# Designing a nanobody against a DUF2007 protein

The target is a DUF2007 domain-containing protein from Sutterellaceae, possibly a single domain of it.

Target sequence: MFSKKDTTRKLGTWPDPVTADIAAGTLKASGIDCEVRNTLLWSAAGELPPDICAPEIWLTDARDMARARAILKEIAENAEAPAWVCPNCGETIEAQFGQCWKCASVKPAKP

Starting nanobody, numbered sequentially along the chain: QVQLVESGGGLVQPGGSLRLSCAASGFTFRLYNMAWFRQAPGKEREGVSWLRTIFDKITYVDSVKDRFTISRHNANNTVYLQMNMLKPEDTAIYYCAARFVPFDSFEPGEIDYWGQGTQVTVSS

Predicted complex (target, then binder):
Amino acid sequence: MFSKKDTTRKLGTWPDPVTADIAAGTLKASGIDCEVRNTLLWSAAGELPPDICAPEIWLTDARDMARARAILKEIAENAEAPAWVCPNCGETIEAQFGQCWKCASVKPAKP
Amino acid sequence: QVQLVESGGGLVQPGGSLRLSCAASGFTFRLYNMAWFRQAPGKEREGVSWLRTIFDKITYVDSVKDRFTISRHNANNTVYLQMNMLKPEDTAIYYCAARFVPFDSFEPGEIDYWGQGTQVTVSS
Repeated sequence: MFSKKDTTRKLGTWPDPVTADIAAGTLKASGIDCEVRNTLLWSAAGELPPDICAPEIWLTDARDMARARAILKEIAENAEAPAWVCPNCGETIEAQFGQCWKCASVKPAKP
Repeated sequence: QVQLVESGGGLVQPGGSLRLSCAASGFTFRLYNMAWFRQAPGKEREGVSWLRTIFDKITYVDSVKDRFTISRHNANNTVYLQMNMLKPEDTAIYYCAARFVPFDSFEPGEIDYWGQGTQVTVSS
């Protein structure tokens, strides 16, 4: 119940425990040691402002900060990427597909 | 390519109003907190207003509270700063800024994307 590790560093705050757990799992799969905090406070969210109860991810090693940020930003941007238009045949292709289903042309590299 | 393009700056008399716009492109707008910063001649760049996407939390620096209003319009990827009751001390270059949503700090060195800035001059 007392003091946390002095070497840990707060990475950020997530809107709910599910999104926090997914992000933390992604970091761990990439070799970054981290933990999700404030999950107990979330059970009180209906009685407290949501931003006070929101779960946090903390890194065990602050040296991982830049790498952790880059990983999460890249994954989030890719998951939200817009559909693309095949330059060969004009079909609209969902962002998660790297190749046109109609003509097999490869998705253009981002600028 | 990421772009933040500010507009709406200009010369205005004390007590006047201006509305700044920041058109964003090249990134998924809703994944970013948006902010306005300003830099007066000879001073450090300072935060003016922050709009956090999580829970739509808005914060203002004390000197502009009740005079400035930040808003975002997700349908056109635009952030606005309505500036009322302008004073000569509000004279500065105003910058639009974007910060990836989970990250809490808005220090200038931690901002992901900056606009080019728009000049606001308040004088008689």

All structures and binding effects described here are predicted by computation, and none has been measured.

## The CDR1 and CDR3 loops

With L31→R in the binder's CDR1, the design is about as good a predicted binder as the starting sequence, our first baseline. Neither settles into a reliable position on the target, so no contacts tell us how the added charge is received.

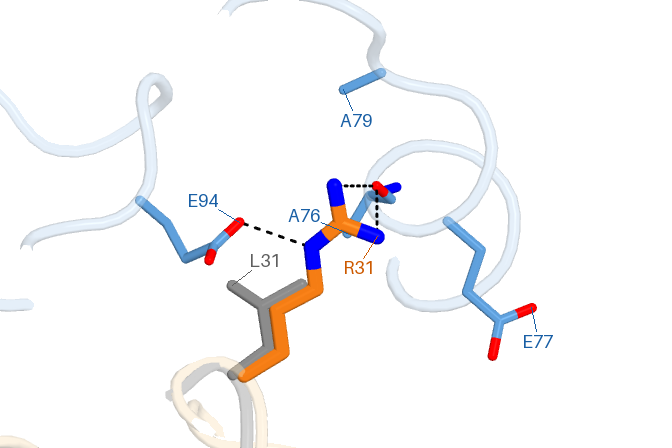
L31→R near target A76, E77 and E94, with the old binder laid onto the new pose, the old side chain gray, the new one orange and target residues blue. The close-ups each come from a single predicted structure, whose polar contacts are dashed; the text counts only contacts that most of the models share.

D104→E + E110→Y, both in CDR3, gives a poorer predicted binder. One acid is lengthened and another becomes aromatic, but the placement is still uncertain, and contacts cannot explain the decline.

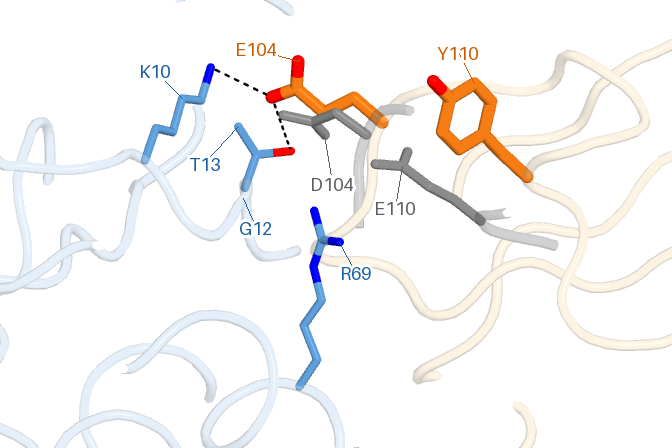
D104→E + E110→Y, with target K10, T13 and R69.

R30→N + L31→N + F103→Q leaves predicted binding essentially unchanged. Putting small or medium amides into CDR1 and CDR3 yields no dependable pose, and the starting sequence remains the baseline.

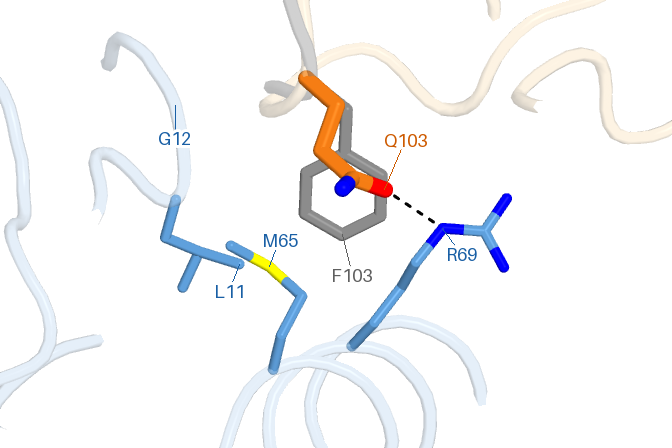
F103→Q, with target L11, M65 and R69.

V101→W, in CDR3, makes a better predicted binder. A credible pose now appears, with the tryptophan lying against target W14, P15 and F97. Its broad indole can cover aromatic and proline rings that a short valine would struggle to span, which probably anchors the loop. This design becomes the baseline.

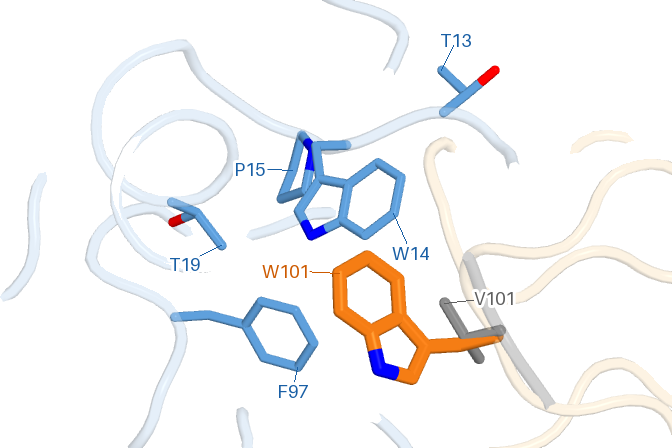
V101→W near target W14, P15 and F97, with the old binder laid onto the new pose.

## Around target W14, P15 and the neighboring helix

The CDR2 pair I54→V + D56→N is a poorer predicted binder than the new baseline. Binder I54 rests on target W14 and P15, whereas the shorter valine reaches only P15. Binder D56 grazes target W101 and K102, and the neutral asparagine grazes only W101. Reduced nonpolar coverage or the missing charge could be responsible.

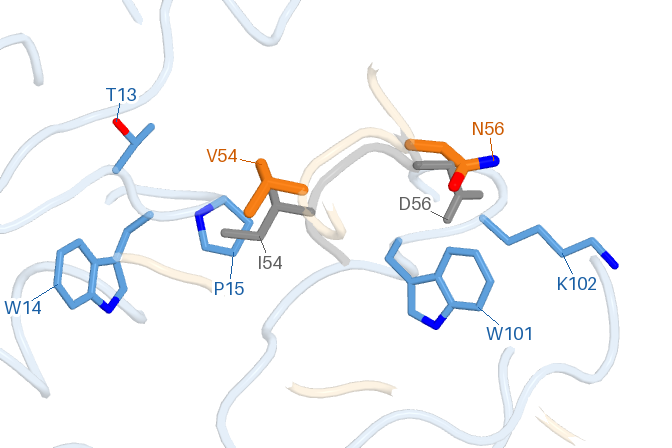
I54→V + D56→N, with target W14, P15, W101 and K102.

F100→M also produces a poorer predicted binder. This CDR3 phenylalanine sits on a target helix, against L72, K73 and A76, and with methionine the pose becomes unreliable. Both residues are hydrophobic, so the flat, rigid shape of the ring seems to matter.

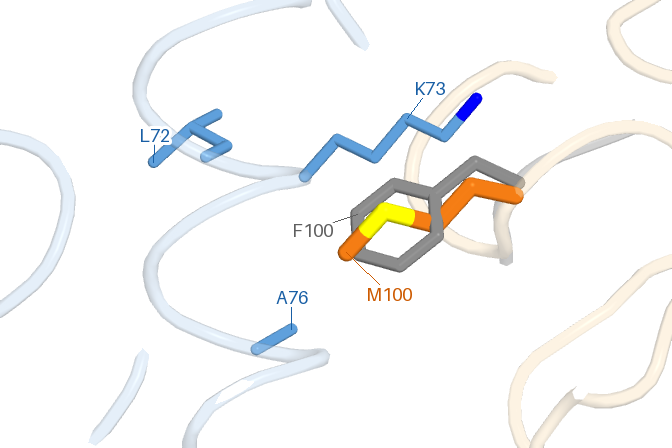
F100→M, with target L72, K73 and A76.

For T53→V + W101→D, the result is a poorer predicted binder. In the baseline, binder T53 in CDR2 touches target W101, while the binder's own W101 covers target W14, P15 and F97. The mutant has no trustworthy pose. Aspartate is the likelier cause, since a small charged group is ill suited to a patch of nonpolar rings, though the mutations are not separated here.

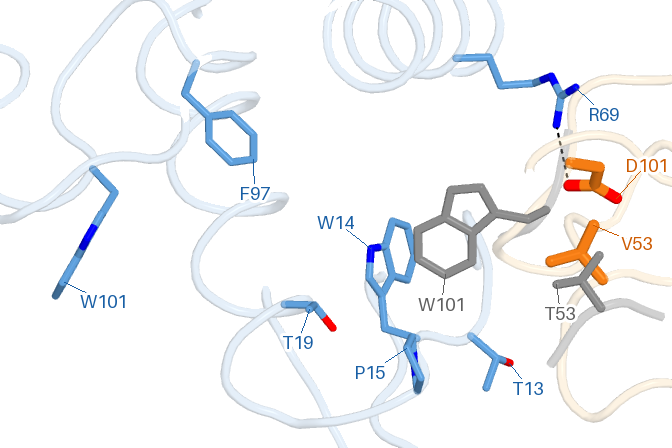
T53→V + W101→D, with target W14, P15, F97 and W101.

I54→L + D56→W + P102→S comes out level with the baseline as a predicted binder. Leucine keeps target W14 and P15 and adds T13, and the new tryptophan lies against target E91 and K102. In CDR3, serine preserves proline's contact with target W14 and its backbone hydrogen bond to T13. Binder W101 gains target W101, but binder R30 loses that residue and L31 loses target F97. Gains and losses may cancel, and these mutations are not carried forward.

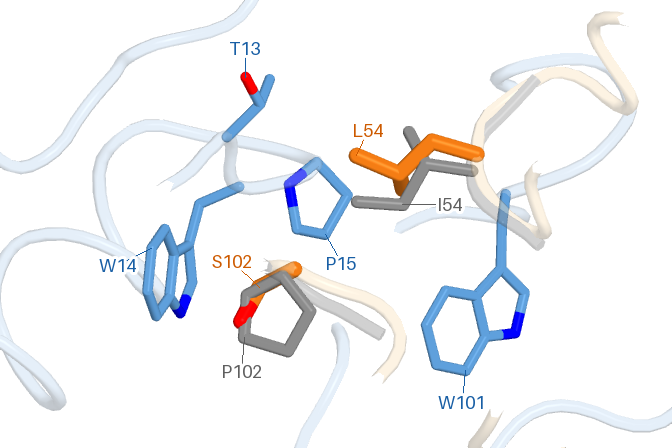
I54→L + P102→S, with target T13, W14, P15 and W101.

## The target's C-terminal loops

T53→V + F55→R + R99→N yields a better predicted binder. Valine stays on target W101, as threonine did. At CDR2 position 55, arginine gives up phenylalanine's contacts with target D51 and A54 but retains P50 and the backbone hydrogen bond to target W101. In CDR3, R99 sits close to the like-charged target R69, and asparagine replaces this repulsion with a hydrogen bond.

Nearby, binder I54 reaches target W101, D56 forms a salt bridge with target K102, and F103 meets target L72, while R30 and L31 shed some contacts. Relief of the charge conflict is a plausible reason for the gain, but no mutation can be credited alone. All three enter the baseline.

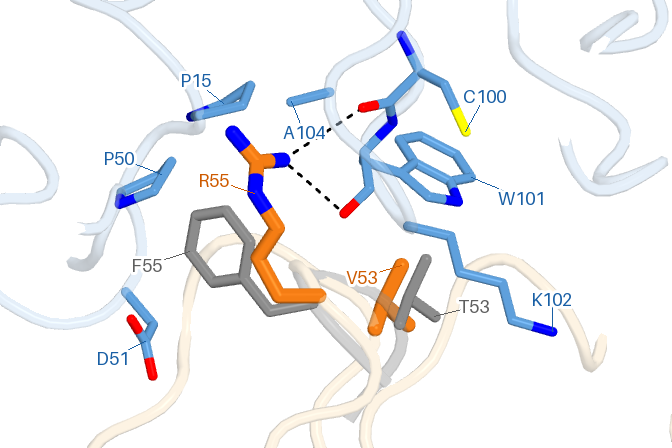
T53→V + F55→R, with target P50, D51, W101 and K102.

R30→L makes the design a poorer predicted binder. The CDR1 arginine leans on target T92, and leucine finds no lasting partner. Binder L31 shifts from target E94 and W101 to E80, and V53 leaves target W101. A new salt bridge between binder K57 and target D51 does not make up the difference. A long, polar side chain may help hold this edge in place.

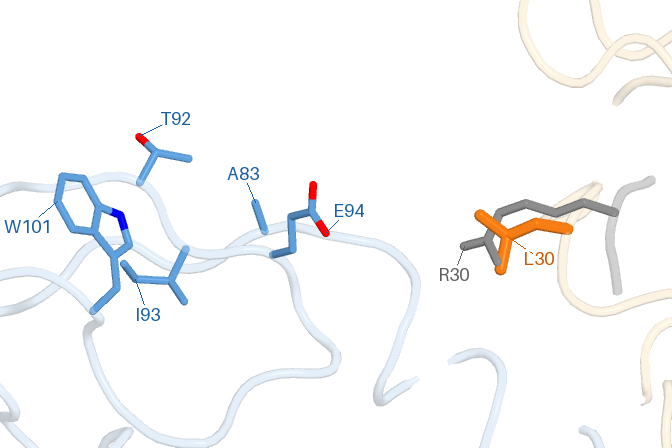
R30→L, with target T92, E94 and W101.

With R55→G + D56→G + D104→E, we get a poorer predicted binder. The glycines lose the contact with target P50, the backbone bond to target W101 and the salt bridge to target K102. Binder L31 and I54 also part from target W101. Glutamate at 104 keeps aspartate's salt bridge to target K10 and hydrogen bond to T13, so suspicion falls on CDR2. Adjacent glycines can loosen a loop enough to cost even backbone interactions.

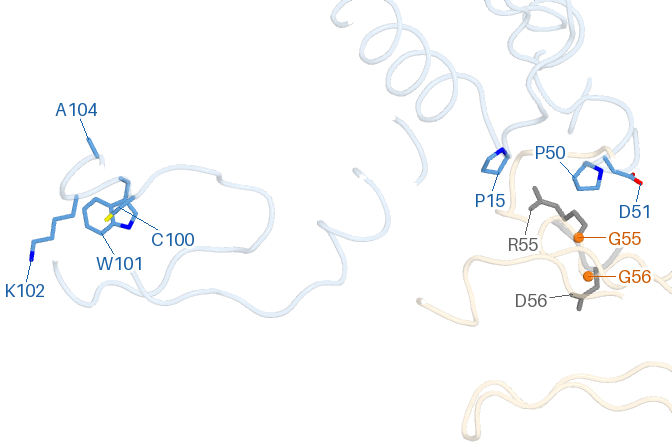
R55→G + D56→G, with target P50, W101 and K102.

## CDR3 along the target's N-terminal strand

L31→D + P102→M is a better predicted binder. Methionine retains the backbone bond to target T13 and the contact with W14, and extends to L72, plausibly filling nonpolar space beyond proline's reach. Binder R55 gains a hydrogen bond to the backbone of target P15.

Other changes look unfavorable. Aspartate gives up leucine's packing on target E94 and W101 and sits near the negative charge of E94. Binder N99 loses its bond to target R69, and F103 leaves target L72. The contacts thus point toward methionine, although it is not tested alone. Both mutations join the baseline.

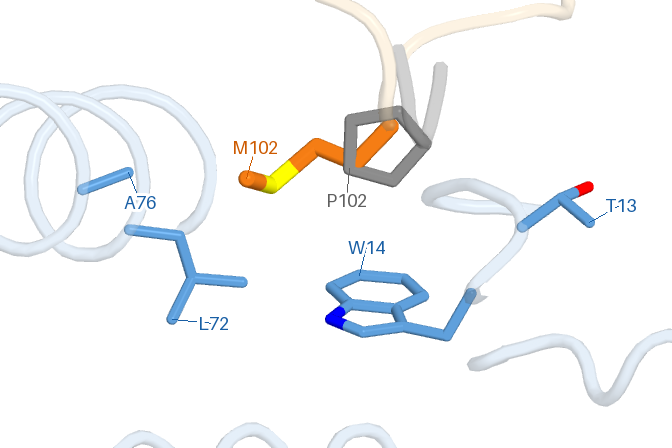
P102→M, with target T13, W14, L72 and A76.

R30→K + D56→E + D104→S gives a much poorer predicted binder. Lysine drops the contact with target T92, and glutamate, despite keeping the charge, drops the salt bridge to target K102. Serine only skims target K10 through T13, without aspartate's salt bridge or hydrogen bond. Binder R55 and W101 also lose interactions with target W101. Hydrogen bonds gained from binder Y32 to target K73 and from N99 to target R69 do not compensate, perhaps because charge pairs fail on both sides of the interface.

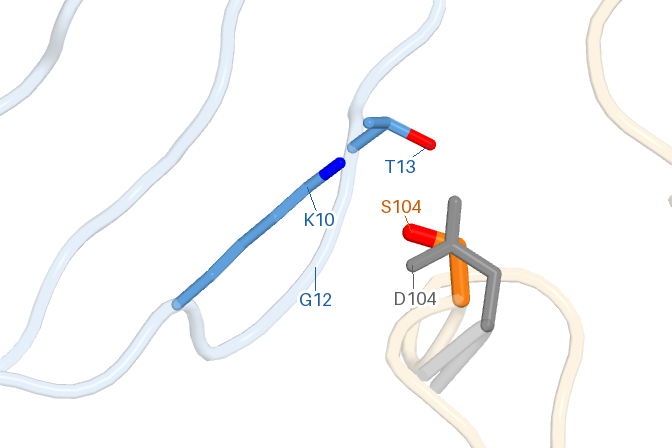
D104→S, with target K10, G12 and T13.

A much poorer predicted binder also results from D31→L + W101→P + M102→P. The reversions at 31 and 102 restore packing on target E94 and withdraw position 102 from target L72. Proline at 101 holds none of tryptophan's contacts with target W14, P15, F97 and W101, and CDR2 loses its backbone bonds to target P15 and W101. Undoing the earlier gain presumably accounts for part of the drop, and removing the central indole probably adds to it.

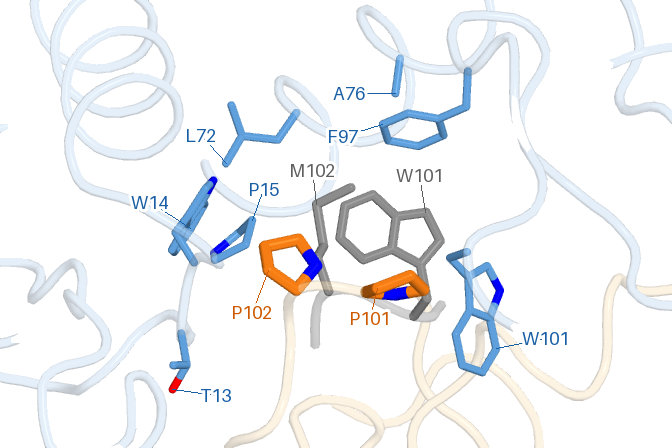
W101→P + M102→P, with target W14, P15, L72, F97 and W101.

## The rim and the base of CDR3

Y32→H is neither a better nor a poorer predicted binder. This CDR1 tyrosine only brushes target K73 and E77, so the smaller histidine sacrifices little by making no stable contact.

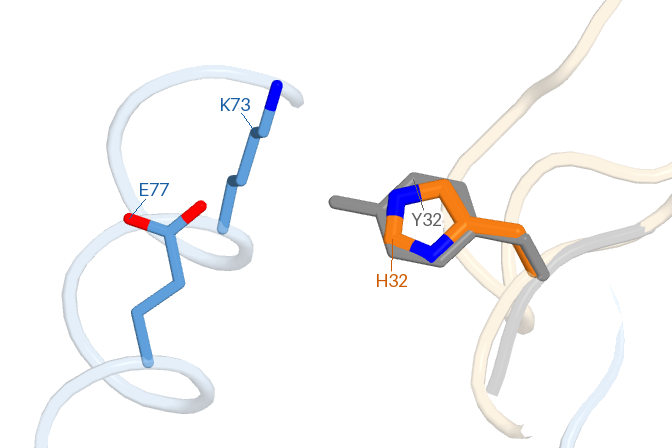
Y32→H, with target K73 and E77.

After K57→R in CDR2, the design is a comparable predicted binder. The positive charge is conserved, and neither side chain engages the target consistently.

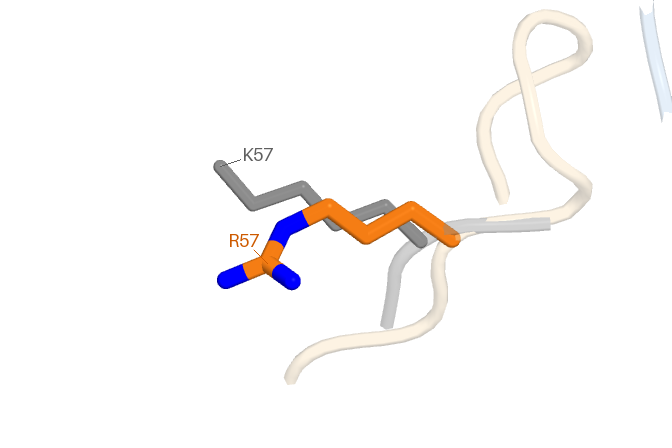
K57→R, with no target residue close enough to be drawn.

R30→K + Y113→F makes no appreciable difference to predicted binding. Lysine lightly touches target T92 and W101, and phenylalanine in CDR3 loses tyrosine's faint contact with target K73. Since lysine is tolerated here, the large drop with R30→K + D56→E + D104→S more likely comes from changing the aspartates.

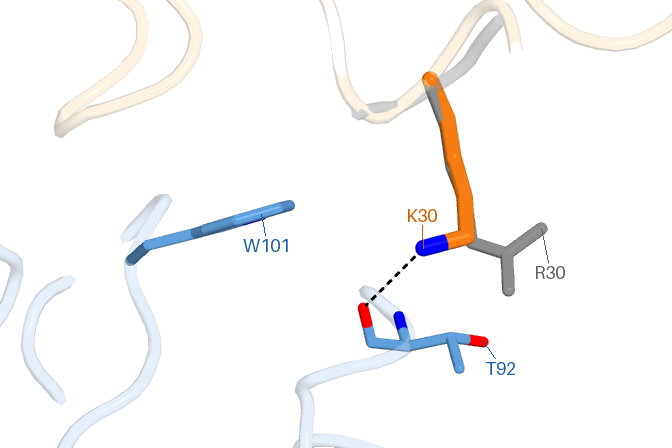
R30→K, with target T92 and W101.

N99→Q turns the baseline into a much poorer predicted binder. Both amides make only marginal contact with target R69. Binder E110 leaves target M65, while D104 settles against target K10 and G12. The extra methylene may disturb the shape of CDR3, but the contacts do not explain so large an effect.

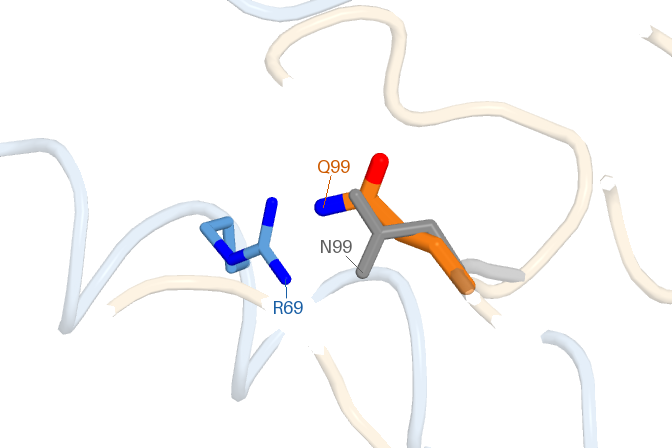
N99→Q, with target R69.

Y32→H + K57→R is about as good a predicted binder as the baseline. Tyrosine's light touch on target K73 and E77 disappears, and neither new residue holds the target. The pair behaves like each mutation alone and is not retained.

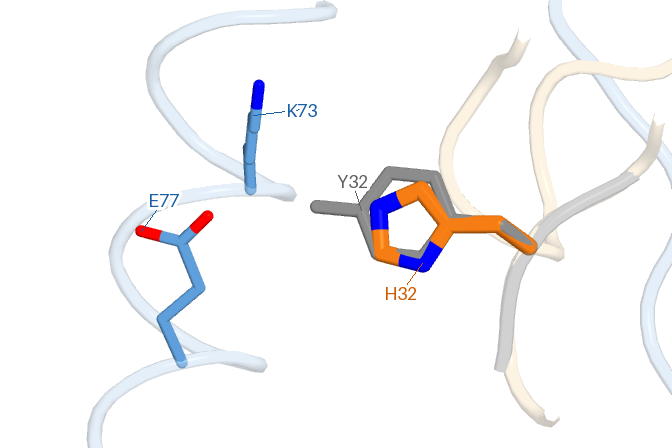
Y32→H + K57→R, showing position 32 with target K73 and E77.

## What the target asks of a binder

The best design carries L31→D + T53→V + F55→R + R99→N + V101→W + P102→M. It is a far better predicted binder than the start, although its modelled interface is only moderately certain.

Its sequence: QVQLVESGGGLVQPGGSLRLSCAASGFTFRDYNMAWFRQAPGKEREGVSWLRVIRDKITYVDSVKDRFTISRHNANNTVYLQMNMLKPEDTAIYYCAANFWMFDSFEPGEIDYWGQGTQVTVSS

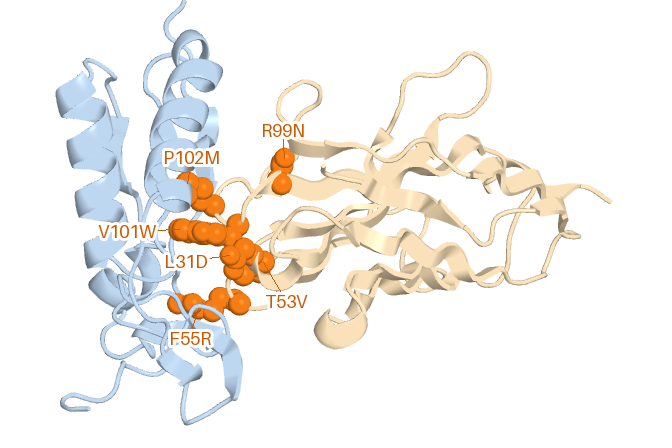
The whole final complex, with the target pale blue, the binder pale orange and side chains that differ from the start as orange spheres.

The predictions favor a hydrophobic CDR3 center. The strongest evidence is for tryptophan at binder 101, over target W14, P15, F97 and W101, and phenylalanine at 100, against the helix at K73 and A76. Methionine at 102 appears to suit target W14 and L72, while F103 lies on target L11, R69 and K73. In CDR2, nonpolar V53 and I54 cover target W101, and R55 bonds to the target backbone.

Around this center, the models favor acids facing the target's basic residues. Binder D56 pairs with target K102, D104 with K10, E110 with R9, and D112 with R69 and K73, though none is tested alone. Position 99 does best with a short, neutral asparagine, and position 30 accepts arginine or lysine. Positions 32, 57 and 113 tolerate conservative changes, while D31, beside target E94, has no demonstrated benefit of its own.

The predictions argue against giving up the aromatic rings at binder 100 or 101, placing glycines at 55 and 56, putting leucine at 30, or using a longer or positive side chain at 99.